The starting design is a nanobody that sits across the strands of its target, ribonuclease P protein component 4, and reaches onto the adjoining loops and helical surface.

Target sequence: MIHRNQDPKLQQIARERIDILFREAKLNPEYANRYVFLARKIAMKLNVKIPKEYKMRYCHNCYKYFTSKNVSIRTNAKTKAVEYRCKACGHANRYGYAREKV

Starting nanobody: QVQLVESGGGLVQAGGSLRLSCAASGSISEIFVWGWYRQAPGKQRELVAVIGMFGLTNYADSVEGRSTISSDNAKNTVYLQLSSLKPEDTAVYYCNALDRGGEYYPYLIAYWGQGTQVTVSS

Predicted structure:
């Protein structure tokens, strides 16, 4: 018996739904946090991964969708990373850079 | 390989406006973040403005309300419009780009420009 979270057909449907939810989050900021919640619920239920490009759109601690008003974007030269810091919870999504060029 | 070239600096009067441009040349994949930074003599480099993915923008408090960062990704160019200029805005302004692509994925590659001098006179 194949579990729902291992069924390739259901997993592909889940990936399509996740794509739709992130497209709608971009178009509908007032509902974006709910769409992130639904996408994460679907991903966990069907054992699929949210693509990295979508994960960059929200805080990895509190899962709020980023807007210019709720995020602080800073380059930290000491740690060689750009930080997307959530103003709601204080967590920073961190993206390291391998080298600097002048 | 990749060079960032700032332009639009110079001498301006207090109260005036300035538009800085920065164009990337060479093999750029996809810019993750553009930034404008500045450094006055004897001070640490500080953020002025940043534009990230999906048009997310942040501004330093010192320029909030009188600055606008924008980008033209088709031309790999970022702009900074700064108005109501003050002598305190005198600094070398540096362009920064964090490129998403290339062999260093998932790590970014940071490029810095040589800087353009902005001098605001009374």

All structures and outcomes here come from computation, so they are plausible but untested by experiment. Residues are numbered sequentially along each chain, not by an antibody scheme.

In the binder's CDR1, Phe32 rests against target Met56, Val82, Tyr84 and Tyr95. In CDR2, Leu56 lies against target Phe66, Thr67 and Tyr84, while Asn58 hydrogen-bonds to the target backbone at Val71 and Ile73. CDR3 runs alongside the target's C-terminal stretch, with binder Leu108 and Ala110 pairing backbone to backbone with it.

## Candidate 1: F54M/N58T

Does F54M/N58T impair binding to the target? No, it is predicted to improve binding, and this candidate becomes the current lead. Binder Met54 keeps phenylalanine's contact with target Arg57 and adds Tyr65. Binder Thr58 gives up asparagine's hydrogen bonds to target Val71 and Arg74, but keeps the one to Ile73 and now packs against that residue. Better nonpolar fit may explain the gain, though neither swap can be credited alone.

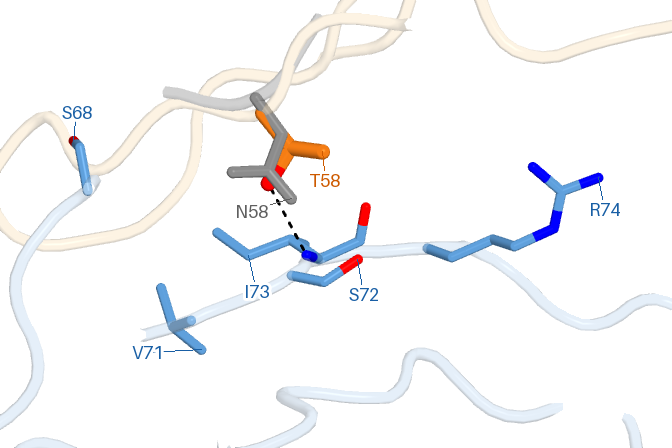
N58T near target Val71, Ile73 and Arg74, with the old side chain gray, the new one orange and target residues blue. Throughout, dashed lines are the polar contacts of just the one model drawn; a bond that most other predictions lack is treated as absent in the text.

## Candidate 2: I109D

Is the interaction likely to be reinforced by I109D? No, it is likely left as is, and the swap is not kept. Both isoleucine and aspartate only graze target Tyr97 and Lys101, so this CDR3 side chain seems to contribute little.

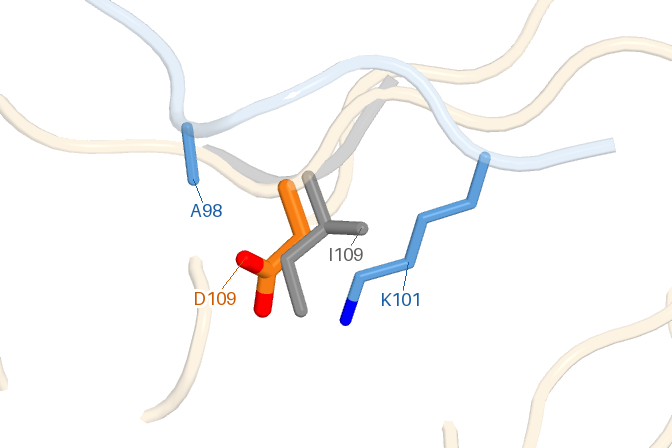
I109D beside target Ala98 and Lys101.

## Candidate 3: V33M

Does V33M undermine what the current lead does well? No, it is predicted to keep pace, and the lead stands. Binder Val33 touches target Tyr84, whereas methionine touches Val82, apparently an even trade of nonpolar contacts.

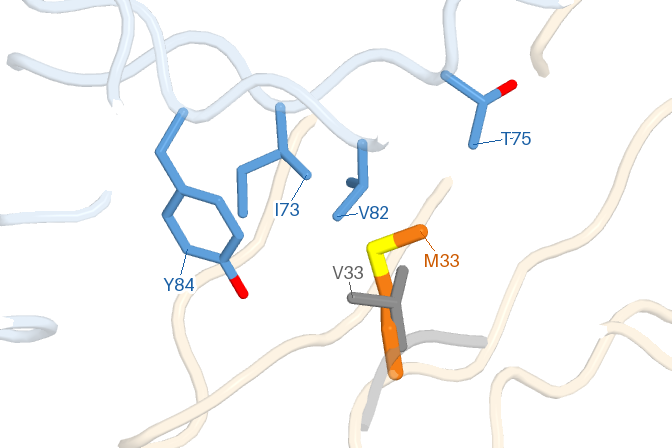
V33M among target Ile73, Thr75, Val82 and Tyr84.

## Candidate 4: L56I

Does L56I impair binding? Yes, predicted binding is impaired. Isoleucine keeps leucine's contacts with target Phe66 and Thr67 and adds Val71 and Ile73, but binder Thr57 loses its hydrogen bond to target Ser68. A side chain that branches next to the backbone may fit awkwardly here, despite touching more of the target.

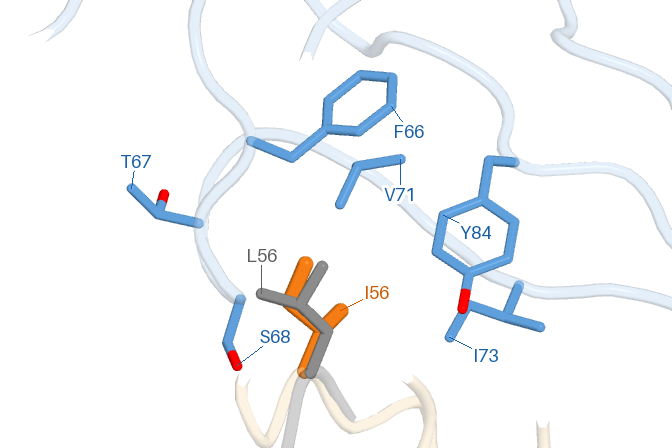
L56I with target Phe66, Thr67, Ser68, Val71 and Ile73.

## Candidate 5: Y111F

Is Y111F likely to reinforce the interaction? No, it likely changes little, and tyrosine stays. Without its hydroxyl, the binder's ring leans on target Glu100 instead of Lys101, suggesting that the hydroxyl is dispensable in this lead.

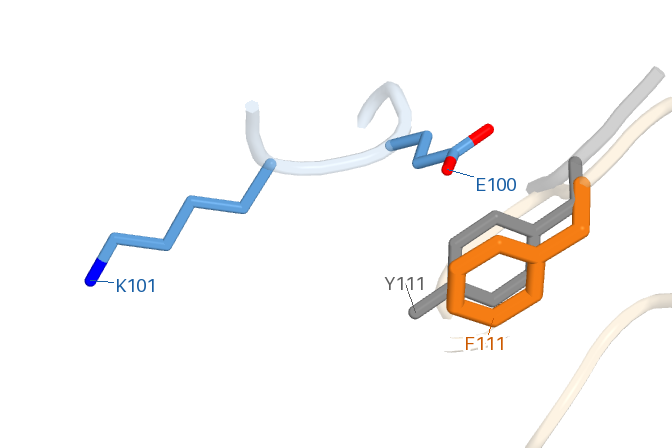
Y111F beside target Glu100 and Lys101.

## Candidate 6: F32H

Does F32H undermine the current lead's hold on the target? Yes, the modelled hold weakens. Binder Phe32 nestles among target Met56, Val82, Tyr84 and Tyr95, while histidine merely brushes Met56. The smaller, more polar ring probably suits this hydrophobic patch poorly.

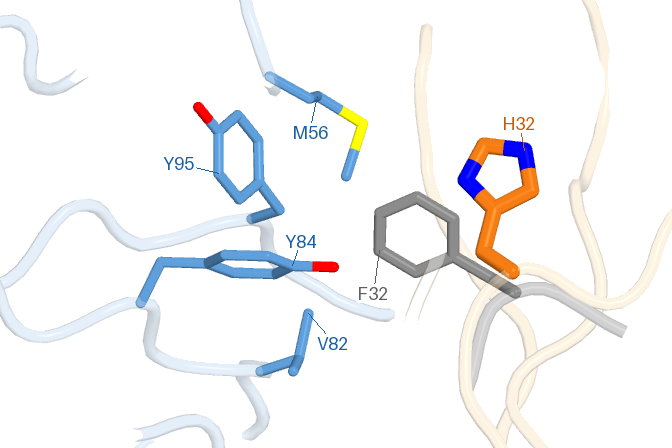
F32H among target Met56, Val82, Tyr84 and Tyr95.

## Candidate 7: L56F

Is binding impaired by L56F? Yes, and the predicted loss is large. Phenylalanine retains leucine's contacts with target Phe66 and Thr67 and reaches Ser68 and Val71. However, binder Met53 stops packing against target Met56 and Tyr84, and binder Thr57 loses its backbone hydrogen bond to target Ser68. The bulky ring may push its CDR2 neighbours out of place.

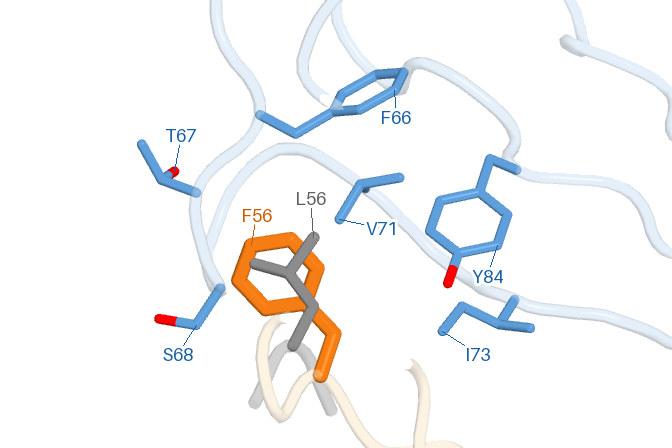
L56F with target Phe66, Thr67, Ser68, Val71 and Tyr84.

## Candidate 8: P106T

Is the interaction likely to gain from P106T? No, it likely stays much the same, and proline remains. Threonine settles against target Lys52, which proline only skims, but the closer contact brings no evident benefit.

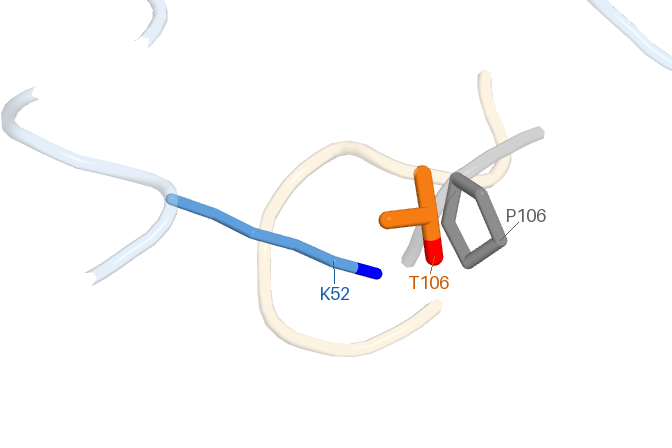
P106T beside target Lys52.

## Candidate 9: V33K/Y111S

Does V33K/Y111S undermine what the current lead achieves? Yes, it is predicted to undermine it. Binder Lys33 touches target Val82 rather than Tyr84, and binder Ser111 trades tyrosine's contact with target Lys101 for a hydrogen bond to Glu100. Binder Ala110 and Trp112 also lose their backbone pairing with target Lys101. Placing a charge on a nonpolar surface may be costly, but the effects of the two swaps cannot be separated.

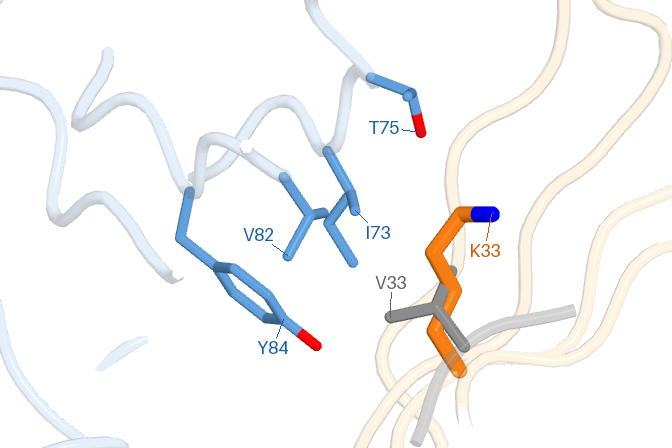
V33K among target Ile73, Thr75, Val82 and Tyr84.

## Candidate 10: R100E

Does R100E impair binding? No, predicted binding is left intact, though the swap is not carried forward. Binder Arg100 only grazes target Met56 in this lead, whereas glutamate forms a salt bridge with target Lys52. The cost of drawing both charges away from water may offset their attraction.

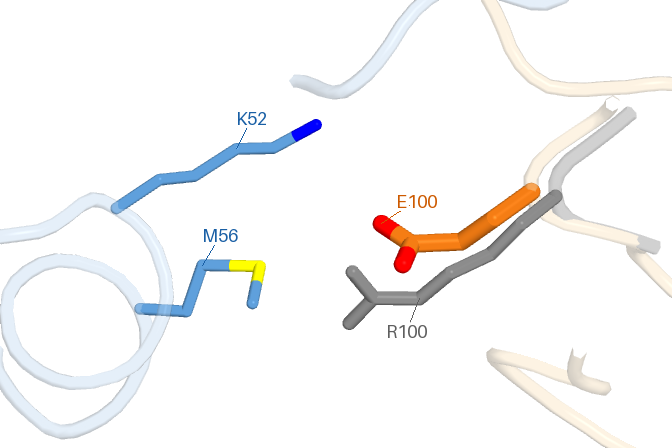
R100E near target Lys52 and Met56.

## Candidate 11: A110E

Is the interaction likely to be reinforced by A110E? Yes, it is likely reinforced, and this candidate becomes the current lead. Like alanine, glutamate lies against target Tyr97, but its backbone pairs with target Ala98 instead of Lys101. Binder Ile109 and Tyr111 now engage target Glu100, while binder Tyr111 and Trp112 release target Lys101. The gain may come from this resettling of CDR3 along the target's tail.

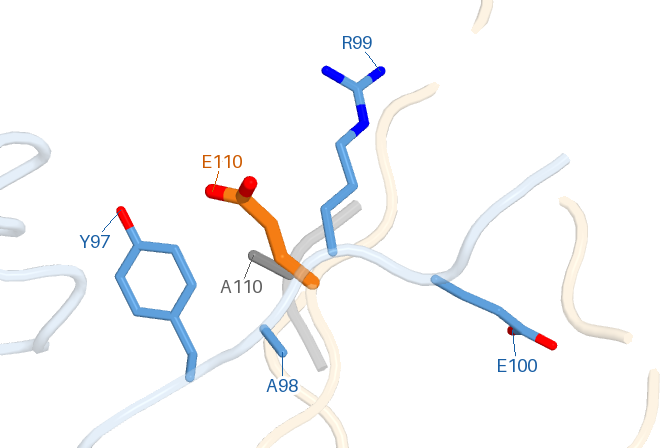
A110E with target Tyr97, Ala98, Arg99 and Glu100.

## Candidate 12: S29Y

Does S29Y undermine the current lead? No, it is expected to keep pace, and serine stays. Neither side chain makes lasting contact with the target. Binder Leu108 slips off target Tyr95 at no apparent cost.

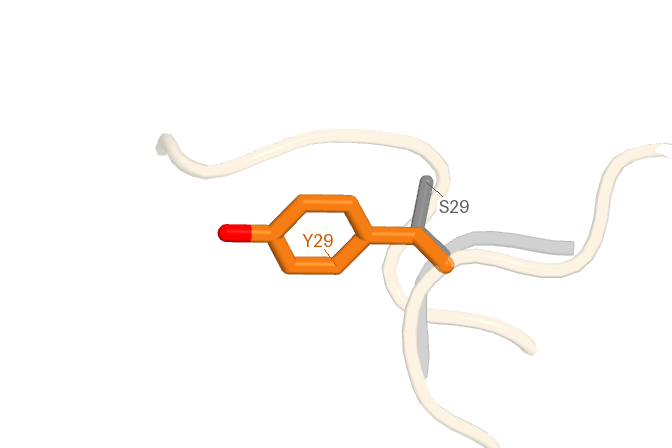
S29Y, with no target residue near enough to be drawn.

## Candidate 13: F32N/Y107N

Does F32N/Y107N impair binding? Yes, predicted binding is severely impaired. Neither asparagine holds on to the target, and binder Leu108 loses its contact with target Tyr95 and its backbone bond to Gly96. Binder Tyr107 only skims target Gly96 and Ala98 in the lead, so removing Phe32 from its hydrophobic patch is the likelier cause. That agrees with F32H, although this pair does not isolate it.

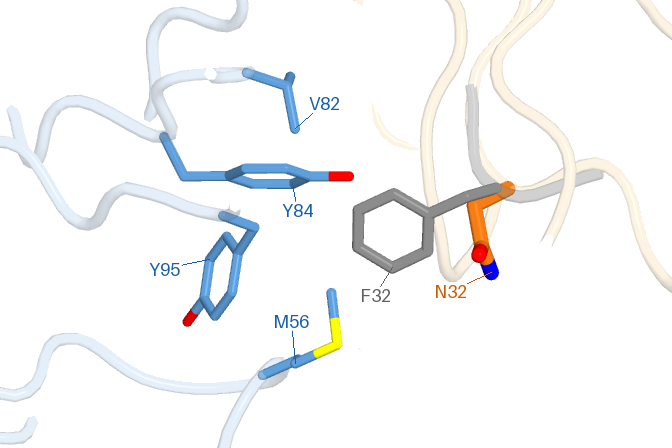
F32N with target Met56, Val82, Tyr84 and Tyr95.

## Candidate 14: T58Y/L98Y

Is T58Y/L98Y likely to reinforce the interaction? No, it likely undermines it. Binder Tyr58 spreads over target Ser72, Ile73 and Arg74, hydrogen-bonding to Arg74 but forfeiting threonine's bond to the Ile73 backbone. Binder Tyr98 adds target Thr75 to leucine's partners, Val82 and Tyr97. Meanwhile, binder Phe32 and Val33 come away from target Val82, suggesting that one or both new rings crowd existing contacts.

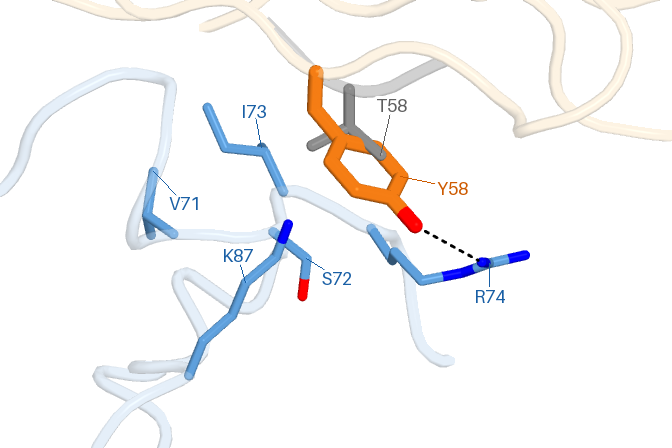
T58Y along target Val71, Ser72, Ile73 and Arg74.

## Candidate 15: V33W

Does V33W undermine what the current lead does well? Yes, predicted binding falls sharply. Tryptophan extends beyond valine's contact with target Val82 to Ile73 and Thr75. Binder Phe32 then loses target Val82 and Tyr95, and binder Met53 loses its backbone hydrogen bond to target Tyr84. The rigid indole probably needs more room than this site offers, whereas flexible methionine can adapt.

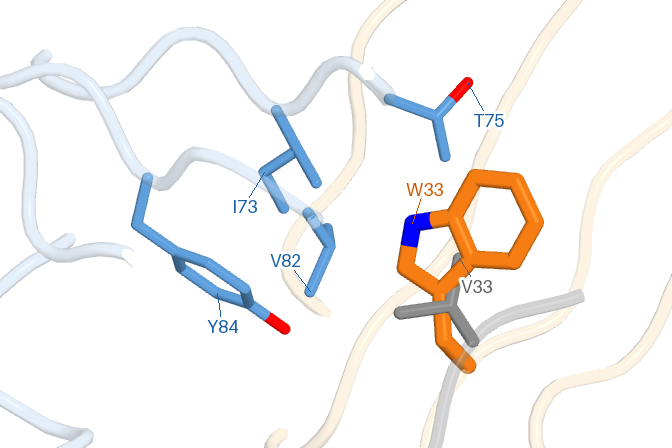
V33W among target Ile73, Thr75, Val82 and Tyr84.

## Candidate 16: L56P

Does L56P impair binding? No, it improves predicted binding, and this candidate becomes the current lead. Proline gives up leucine's contacts with target Phe66 and Thr67, keeps Val71 and Tyr84, and adds Ile73. Binder Phe32 gains a backbone hydrogen bond to target Tyr84, and binder Val33 reaches target Ile73, although binder Phe32 and Met53 shed some packing. The compact ring may steady CDR2 and seat it better on the target's strands.

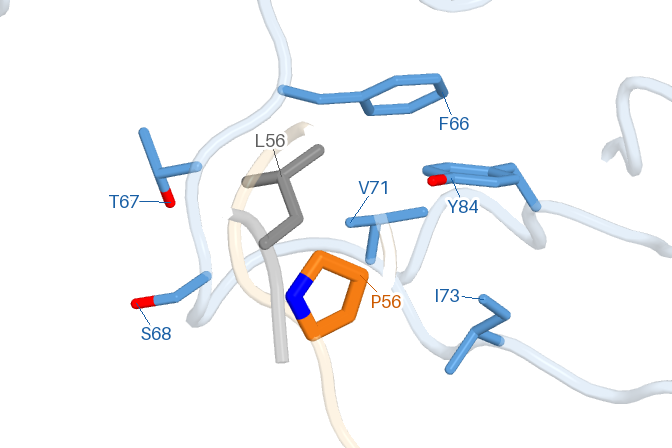
L56P with target Phe66, Thr67, Val71, Ile73 and Tyr84.

## Candidate 17: P56S/R100G

Is the interaction likely to be strengthened by P56S/R100G? No, it is likely weakened. Serine touches target Ser68 and Ile73 and hydrogen-bonds to the Val71 backbone, but lacks proline's packing against Val71 and Tyr84. In this lead, binder Arg100 lies against target Lys52, Glu53 and Met56, and glycine keeps only its backbone bond to Lys52. Lost packing or added flexibility at either position could be responsible.

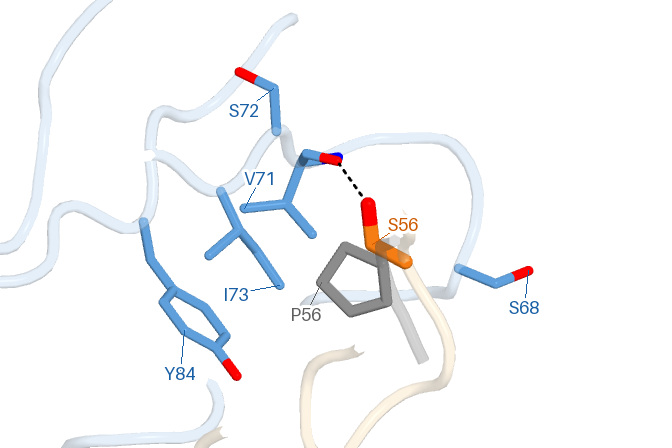
P56S with target Ser68, Val71, Ile73 and Tyr84.

## Candidate 18: Y105R

Does Y105R undermine the current lead? No, it is predicted to keep pace, and the lead stands. Arginine preserves tyrosine's backbone hydrogen bond to target Lys52 and adds a salt bridge with target Glu100. Binder Tyr111 loses its hydrogen bond to that same glutamate, so the changes may cancel.

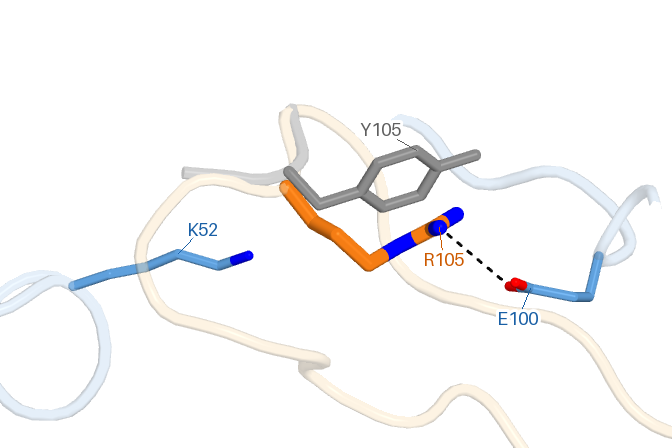
Y105R near target Lys52 and Glu100.

## What the predictions favor

The best design overall carries F54M/L56P/N58T/A110E. It is predicted to bind far better than the starting nanobody, and its interface is modelled with confidence.

Final nanobody: QVQLVESGGGLVQAGGSLRLSCAASGSISEIFVWGWYRQAPGKQRELVAVIGMMGPTTYADSVEGRSTISSDNAKNTVYLQLSSLKPEDTAVYYCNALDRGGEYYPYLIEYWGQGTQVTVSS

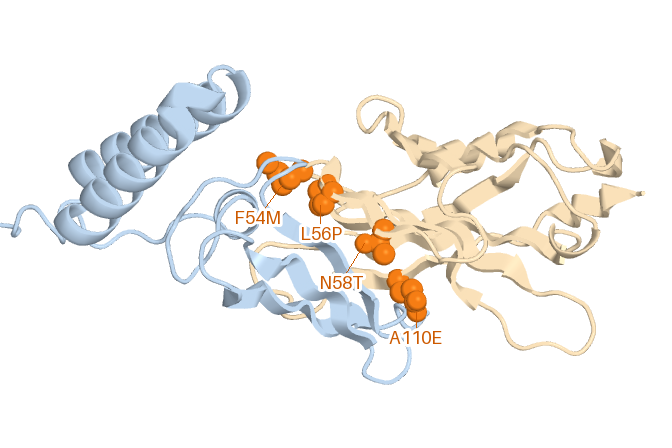
The whole final complex, with the target pale blue, the binder pale orange and side chains that differ from the start as orange spheres.

The predictions favor a nonpolar aromatic anchor at binder position 32, where phenylalanine meets target Met56, Tyr84 and Tyr95. Beside it, position 33 suits a small or flexible nonpolar side chain, such as valine or methionine. In CDR2, they favor compact proline at 56, against target Val71, Ile73 and Tyr84. Binder Met54 and Thr58 are supported as a pair, with methionine lying on target Arg57, Tyr65 and Phe66 and threonine bonding to the Ile73 backbone.

In CDR3, they favor backbone pairing of binder Leu108 and Glu110 with the target's C-terminal stretch. Leucine supplies nonpolar contact with target Tyr95 and Tyr97, and in the final model glutamate forms a salt bridge with target Arg99. Binder positions 29, 100, 105, 106, 109 and 111 each tolerate the single swap tried, without gaining from it.

The predictions disfavor polar replacements for binder Phe32, large rings at 33 or 56, and isoleucine at 56. Lysine at 33, serine at 56, tyrosine at 58 or 98, glycine at 100, asparagine at 107 and serine at 111 are less certain liabilities, since each appears only in a paired swap. An extra contact or salt bridge is no assurance of better predicted binding, especially when it disturbs the packing and backbone hydrogen bonds of its neighbours.